Target, a corrinoid adenosyltransferase from Candidatus Shapirobacteria: MSIVTKTGDKGETGVMGKRLSKDDVLLETIGELDELMAVMGIVKLKIKINELIIKNINNDLYKISGLLAGWKVEIDLVSKIKKMEDEIYKKEKKMKLVNRFLKPGDDLDVWLNWARTVCRRAERRMVSLNKVEKIDKNILIFINRLSDYLFILSRRQK

Starting design, a 68-residue minibinder: GEEEKRERIRRAALEVIEEVKEKFRKGKLSPEVLAKKALKVLKMVGPDIPPEQAVRIFFRLLRQKMFQ

Co-folded model of the target and the binder:
């Protein structure tokens, strides 16, 4: 029994049962980034702090998605990573100055922890993509640092 | 149970996916639009469904429908 495909109407018909190709891993990675950007947008609306920083990170994720898709995109990833590292450092320093430690059972912001979970999943997809098609190392560093940043933001004490 | 919750998510997601397809066709899809559409799915399914589950299923279905 053959699979019937449609052509000539500019539609694309998937072929059922075929193994994922290198392009399929790329599309899965871009899809995970789409979900991450959406979740970051929801979180921005829910927590209403650091909105400009979150908006700028979302714009950076959009550009990274473009780079992975093969678009000519201008972004200085080294500078973007440094900005995130500086923000992480500032928050860690403040936490040490108030001498507070996260204890078992302390609450984490559920919205930011959700975003962190999605970010870590996107990172795993990027690692898988990198195994079959080498990508800019700074993209991997960026997504890794974003996970750290979201974790630091999620540590809220009252 | 869980099957009822998944069906609620699926039905809400499919409706919102048609809106996403229209935005895509008009060249108006953006990260902010995707966030608004994901939030619409969350409002449609109600507060008893974890947002993580609803949004994950929404994006899985969206990828399937956008590439068929």
């Amino acid at each position: 029994m053959s699979i019937v495909t449609k052509t000539g109407d500019k539609g694309e018909t998937g072929v059922m049962g075929k193994r994922l190709s290198k392009d399929d891993v790329l599309l899965e990675t871009i899809g995970e980034l789409d979900e991450l950007m959406a979740v970051m947008g929801i979180v921005k609306l829910k927590i209403k702090i650091n909105e400009l920083i979150i908006k700028n990170i979302n714009n950076d994720l959009y550009k990274i998605s473009g780079l992975l898709a093969g678009w000519k995109v201008e972004i200085d990833l080294v500078s973007k990573i440094k900005k995130m590292e500086d923000e992480i450092y500032k928050k860690e320093k403040k936490m040490k100055l108030v001498n507070r430690f996260l204890k078992p059972g302390d609450d984490l912001d559920v919205w930011l922890n959700w975003a962190r979970t999605v970010c870590r999943r996107a990172e795993r997809r990027m690692v898988s993509l990198n195994k079959v098609e080498k990508i800019d190392k700074n993209i991997l560093i960026f997504i890794n640092r974003l996970s750290d940043y979201l974790f630091i933001l999620s540590r809220r004490q009252k | 149970g869980e099957e009822e919750k998944r069906e609620r998510i699926r039905r809400a997601a499919l409706e919102v996916i048609e809106e996403v397809k229209e935005k895509f066709r008009k060249g108006k899809l953006s990260p902010e639009v995707l966030a608004k559409k994901a939030l619409k799915v969350l409002k449609m399914v109600g507060p008893d469904i974890p947002p993580e589950q609803a949004v994950r299923i929404f994006f899985r279905l969206l990828r399937q429908k956008m590439f068929q």

The site was a helical surface of the target, where Gly31, Met37, Ala38 and Gly41 lay among the acidic Glu32, Asp34 and Glu35, with Tyr62, Trp114 and Arg121 on neighbouring helices. The binder met it with its second and third helices. All structures and binding effects described here were computed, and none was measured experimentally.

## Round 1: A35F+R56K

Binder Ala35 rested on target Ala38 and Gly41, while binder Arg56 formed salt bridges with target Glu32 and Glu35, close to the like charges of Arg121 and Arg125. According to the structural model, A35F+R56K greatly decreased binding and was dropped. No reliable pose emerged. Phenylalanine may have been too large for so close a fit, but the lysine could also have contributed.

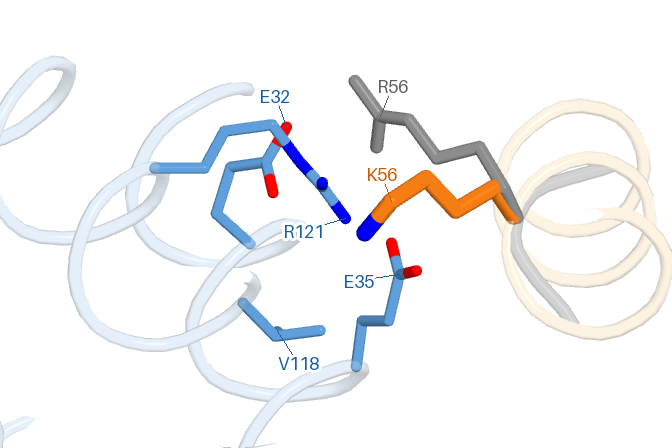
R56K near target Glu32, Glu35 and Arg121, with the old side chain gray, the new one orange and target residues blue. Here and below, any dashes link polar atoms that lie close in one sampled model; the text follows the consensus of the predictions, so the two can differ.

## Round 2: R63T

Binder Arg63 lay against target Gly31 and hydrogen-bonded to its backbone. R63T left the design a stronger predicted binder and became the running best. Thr63 touched target Leu27, and the pose shifted: binder Leu29 gained a backbone hydrogen bond to target Tyr62, Pro31 reached target Asn58, and Leu34 reached target Asp34. The shorter side chain probably let the binder settle more favorably.

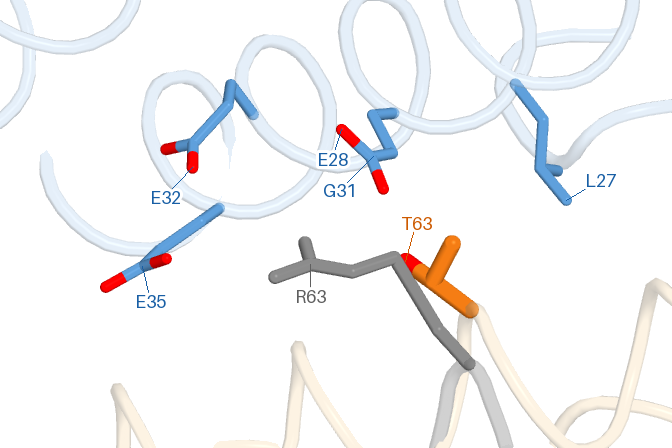
R63T with target Leu27, Gly31 and Glu35.

## Round 3: F59L

Binder Phe59 covered target Asp34, Glu35 and Ala38. The prediction suggested that F59L rendered the binder far less potent than the running best. The variant could not be placed with confidence. Leucine is also hydrophobic, so the ring's size and flat face were probably what suited this stretch of helix.

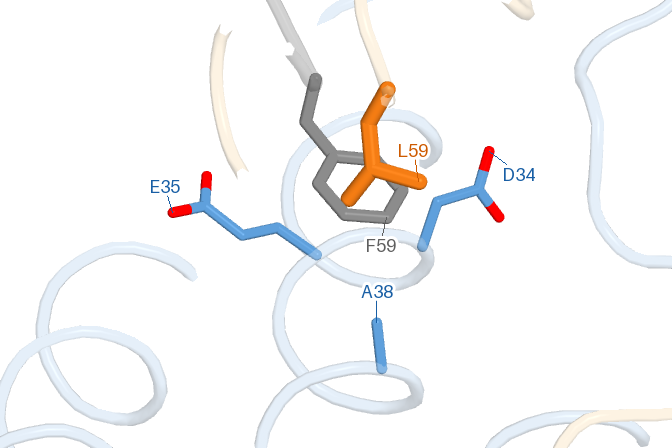
F59L with target Asp34, Glu35 and Ala38.

## Round 4: A38E+V55E

Binder Ala38 grazed target Ala38 and Ile42, and binder Val55 leaned on target Trp114. The computed effect of A38E+V55E on target engagement was a large reduction. The binder adopted a different pose, in which neither glutamate held a lasting contact. Negative charge plausibly suited neither nonpolar spot on this acidic face, though the two effects could not be separated.

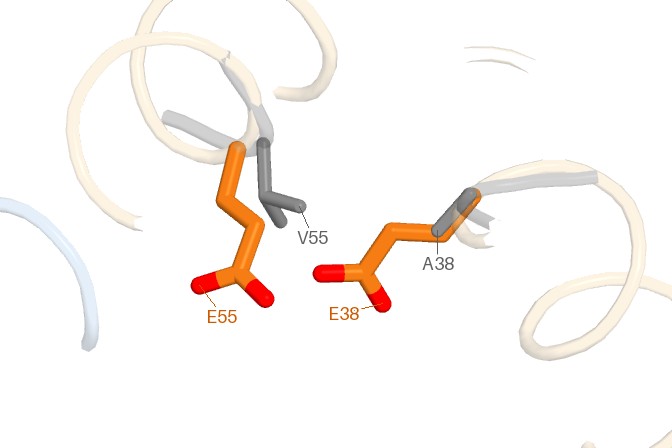
A38E+V55E, with the old binder laid onto the new pose and no target residue near enough to draw.

## Round 5: L34I+L39F

Binder Leu34 touched target Asp34 and Ala38, and binder Leu39 touched target Ile42. In the L34I+L39F variant, the modelled interaction was severely weakened. No dependable pose was found. Both substitutions preserved hydrophobicity, which pointed to shape: either isoleucine's branching near the backbone or phenylalanine's bulk may have spoiled the fit.

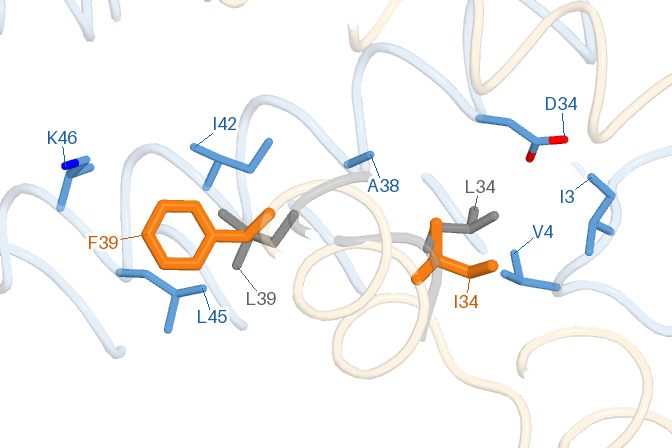
L34I+L39F with target Asp34, Ala38, Ile42 and Leu45.

## Round 6: R56H

Binder Arg56 still paired with target Glu32 and Glu35 while lying against the positively charged Arg121. According to the model, R56H increased binding, and it joined R63T in the running best. His56 packed against and hydrogen-bonded to both Glu35 and Arg121. A largely neutral ring that can donate and accept hydrogen bonds probably served this mixed-charge spot well enough to outweigh the lost salt bridges.

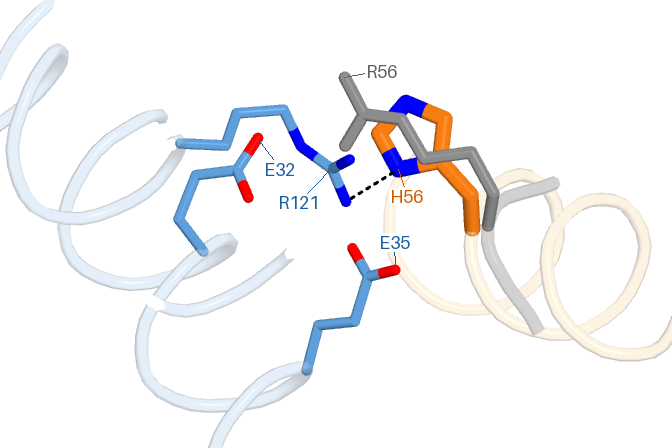
R56H with target Glu32, Glu35 and Arg121.

## Round 7: L39N+T63E

Binder Leu39 sat on target Ile42, and binder Thr63 brushed target Leu27 and Gly31. L39N+T63E left the design a much weaker predicted binder. It had no trustworthy pose. Asparagine may have sacrificed a hydrophobic contact, or glutamate may have been repelled by the target's nearby acids.

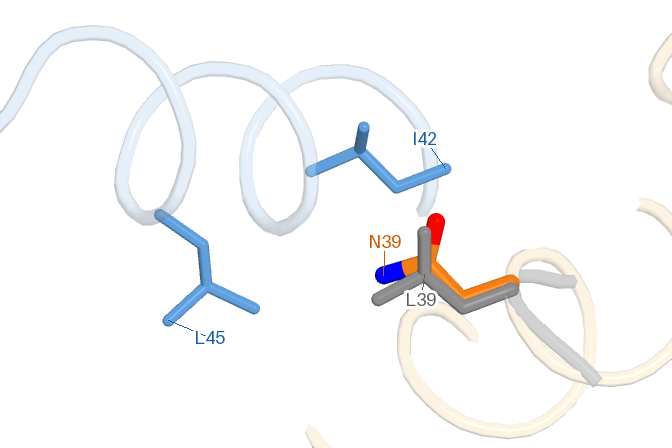
L39N beside target Ile42 and Leu45.

## Round 8: S30T

Ser30, in a binder loop, had no persistent contact with the target. S30T was expected to make the binder about as potent as the running best, and it was not kept. Thr30 made no lasting contact either, so the added methyl group apparently had little to act on.

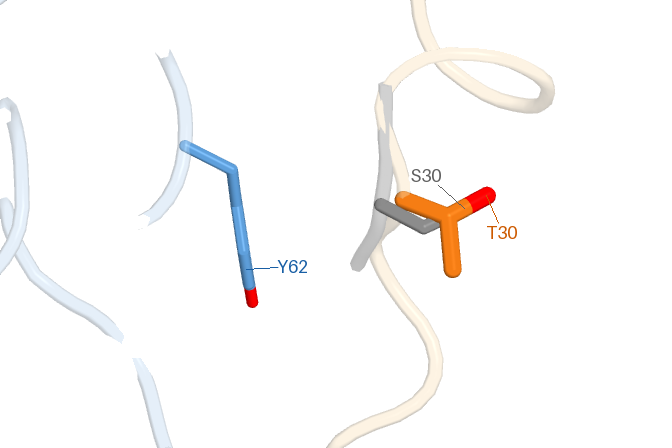
S30T near target Tyr62.

## Round 9: V55M

Binder Val55 now touched both Glu35 and Trp114 of the target. Predicted engagement fell sharply with V55M. Met55 kept only the Trp114 contact, and binder His56 stopped packing against Glu35. The longer side chain may have disturbed a space that compact valine filled neatly.

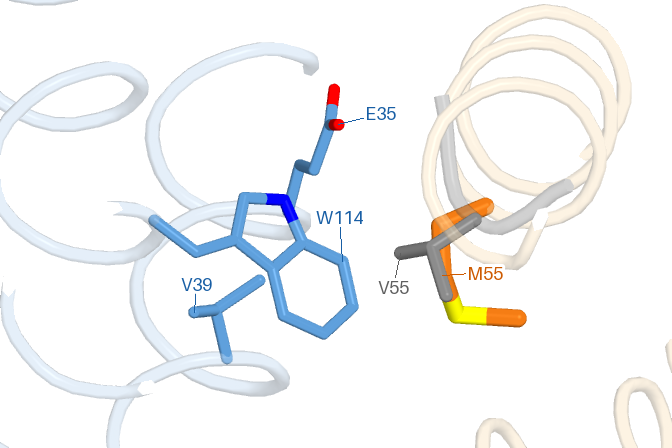
V55M with target Glu35, Val39 and Trp114.

## Round 10: L39Y

Binder Leu39 had target Ile42 as its only partner. In the L39Y variant, the computed interaction was weakened. Yet Tyr39 retained Ile42 and added packing and a hydrogen bond to target Lys46, while binder Phe24 reached target Lys6. These gains did not explain the decline, and they showed that extra contacts need not improve a design.

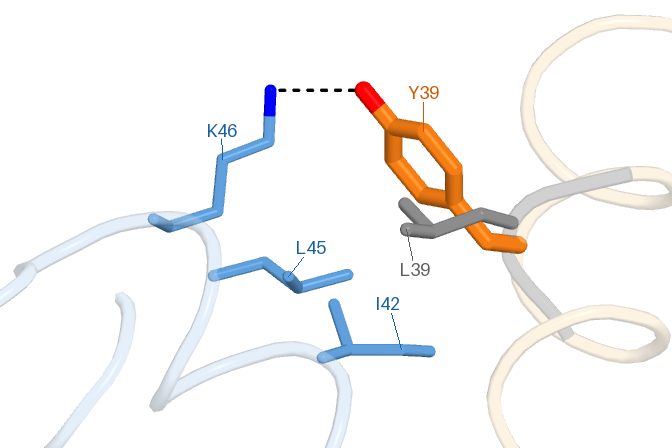
L39Y with target Ile42, Leu45 and Lys46.

## Round 11: E32V

Binder Glu32 made no consistent contact with the target. According to the model, E32V greatly decreased binding. Val32 made none either, so the contacts offered no explanation. Valine's lower helix propensity or the lost charge might have mattered.

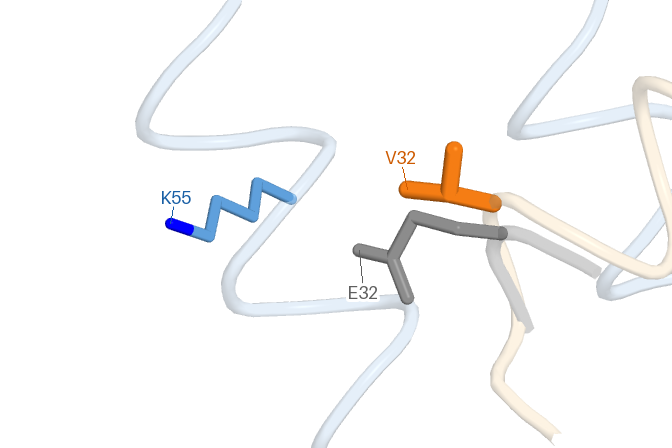
E32V near target Lys55.

## Round 12: E52P+F67Y

Binder Glu52 lay on target Trp114, and binder Phe67 on target Met1 and Leu27. E52P+F67Y left the design a stronger predicted binder, and both substitutions entered the running best. In a shifted pose, Pro52 stayed on Trp114, while Tyr67 packed against target Leu27 and Ile30 and hydrogen-bonded to target Asp34. Proline suits both the start of a helix and an aromatic partner, and tyrosine's hydroxyl can satisfy a carboxylate. Either substitution, or both, could have produced the gain.

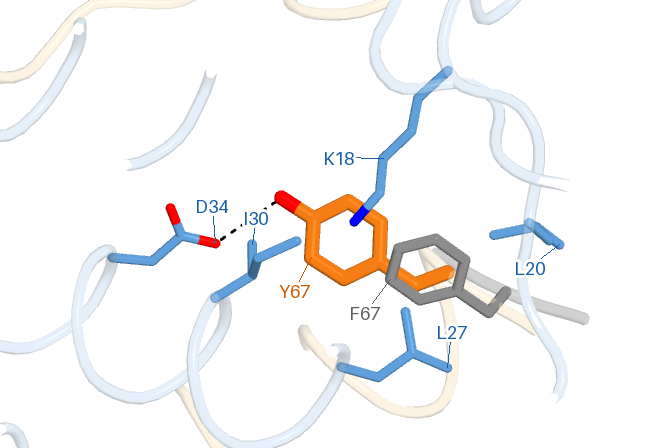
F67Y with target Leu27, Ile30 and Asp34, the old binder laid onto the new pose.

## Round 13: L34Y

Binder Leu34 nestled against target Asp34, Met37 and Ala38. The model suggested that L34Y rendered the binder far less potent than the running best. It could not settle on a pose. The ring was probably too large for this position, consistent with the shape sensitivity suspected in round 5.

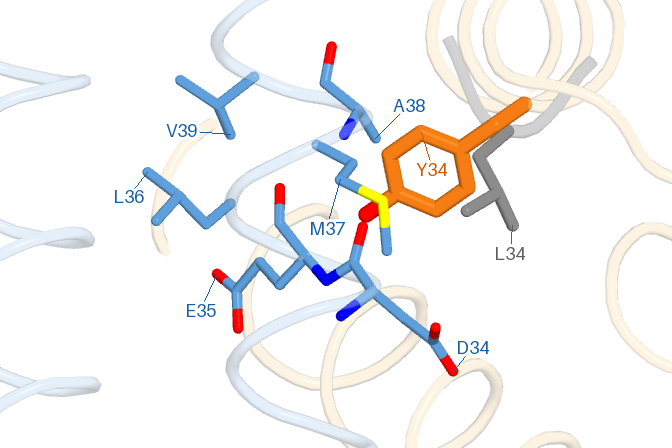
L34Y with target Asp34, Met37 and Ala38.

## Round 14: E32Q+V55D

Binder Glu32 now skimmed target Lys55 and Asn59, and binder Val55 rested on target Trp114. The predicted effect of E32Q+V55D on engagement was a steep drop. No convincing pose remained. Aspartate between the target's Trp114 and Glu35 was a plausible cause, but both positions had already proved sensitive to single substitutions.

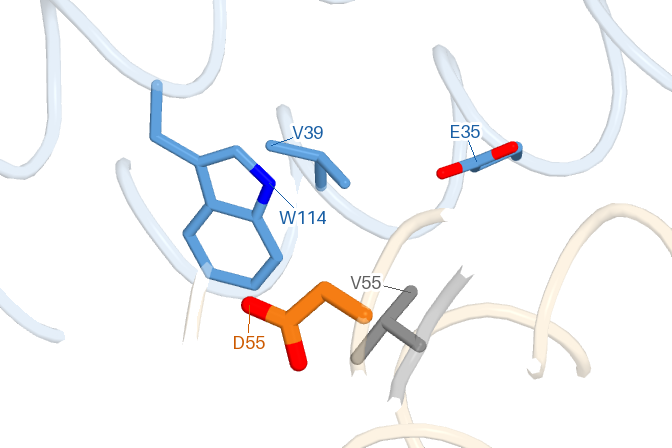
V55D with target Glu35, Val39 and Trp114.

## Round 15: L42F

Binder Leu42 made only glancing contact with target Ile42. In the L42F variant, the modelled interaction was greatly weakened. Phe42 found no steady partner, the pose shifted, and binder Leu34 lost target Met37. The ring may have displaced the second helix from its seat.

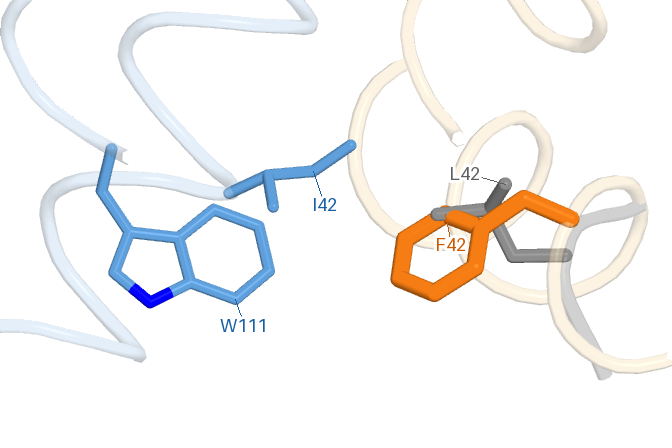
L42F with target Ile42 and Trp111.

## Round 16: A35V

Binder Ala35 still faced target Ala38 and Gly41. According to the model, A35V left binding essentially unaffected, and it was not carried forward. Val35 kept both contacts, although the pose shifted and binder Leu34 lost target Ala38. A small increase in size seemed tolerable but brought no benefit.

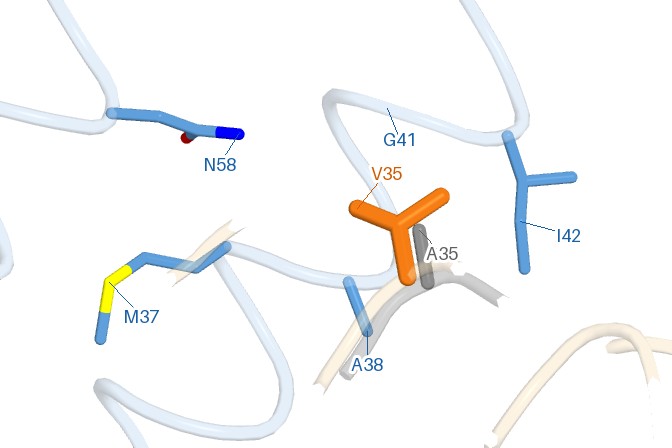
A35V with target Met37, Ala38 and Gly41.

## The final design and its interface

The best design came from round 12 and carried E52P+R56H+R63T+F67Y. Its predicted binding was far better than that of the start, and its interface was modelled with confidence.

Final sequence: GEEEKRERIRRAALEVIEEVKEKFRKGKLSPEVLAKKALKVLKMVGPDIPPPQAVHIFFRLLTQKMYQ

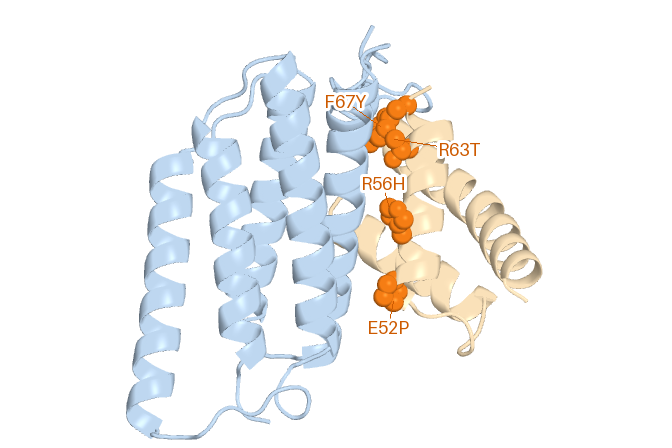
The final complex, with the target pale blue, the binder pale orange and side chains that differ from the start as orange spheres.

The predictions favored closely fitted nonpolar side chains along the target's central helix. Binder Phe59 supplied an aromatic face over target Asp34, Glu35 and Ala38. Leucine suited binder position 34, against target Met37 and Ala38, and position 39, against Ile42. Position 35 accepted alanine or valine opposite target Gly41. Target Trp114 was covered by the compact Pro51, Pro52 and Val55. Binder Leu29 and Pro31 held target Tyr62, though neither was varied.

For polar contacts, the predictions favored histidine at binder position 56, bridging target Glu35 and Arg121, and a short threonine at 63 beside target Gly31. Tyrosine at 67, reaching target Asp34, was favored in combination with Pro52.

The predictions argued against shrinking binder Phe59, lengthening Val55, or placing aromatic rings at 34, 39 or 42. They also argued against replacing binder Glu32, despite its sparse contacts. New acidic residues at 38, 55 or 63 appeared only in paired substitutions, but every such pair was predicted to bind much more weakly.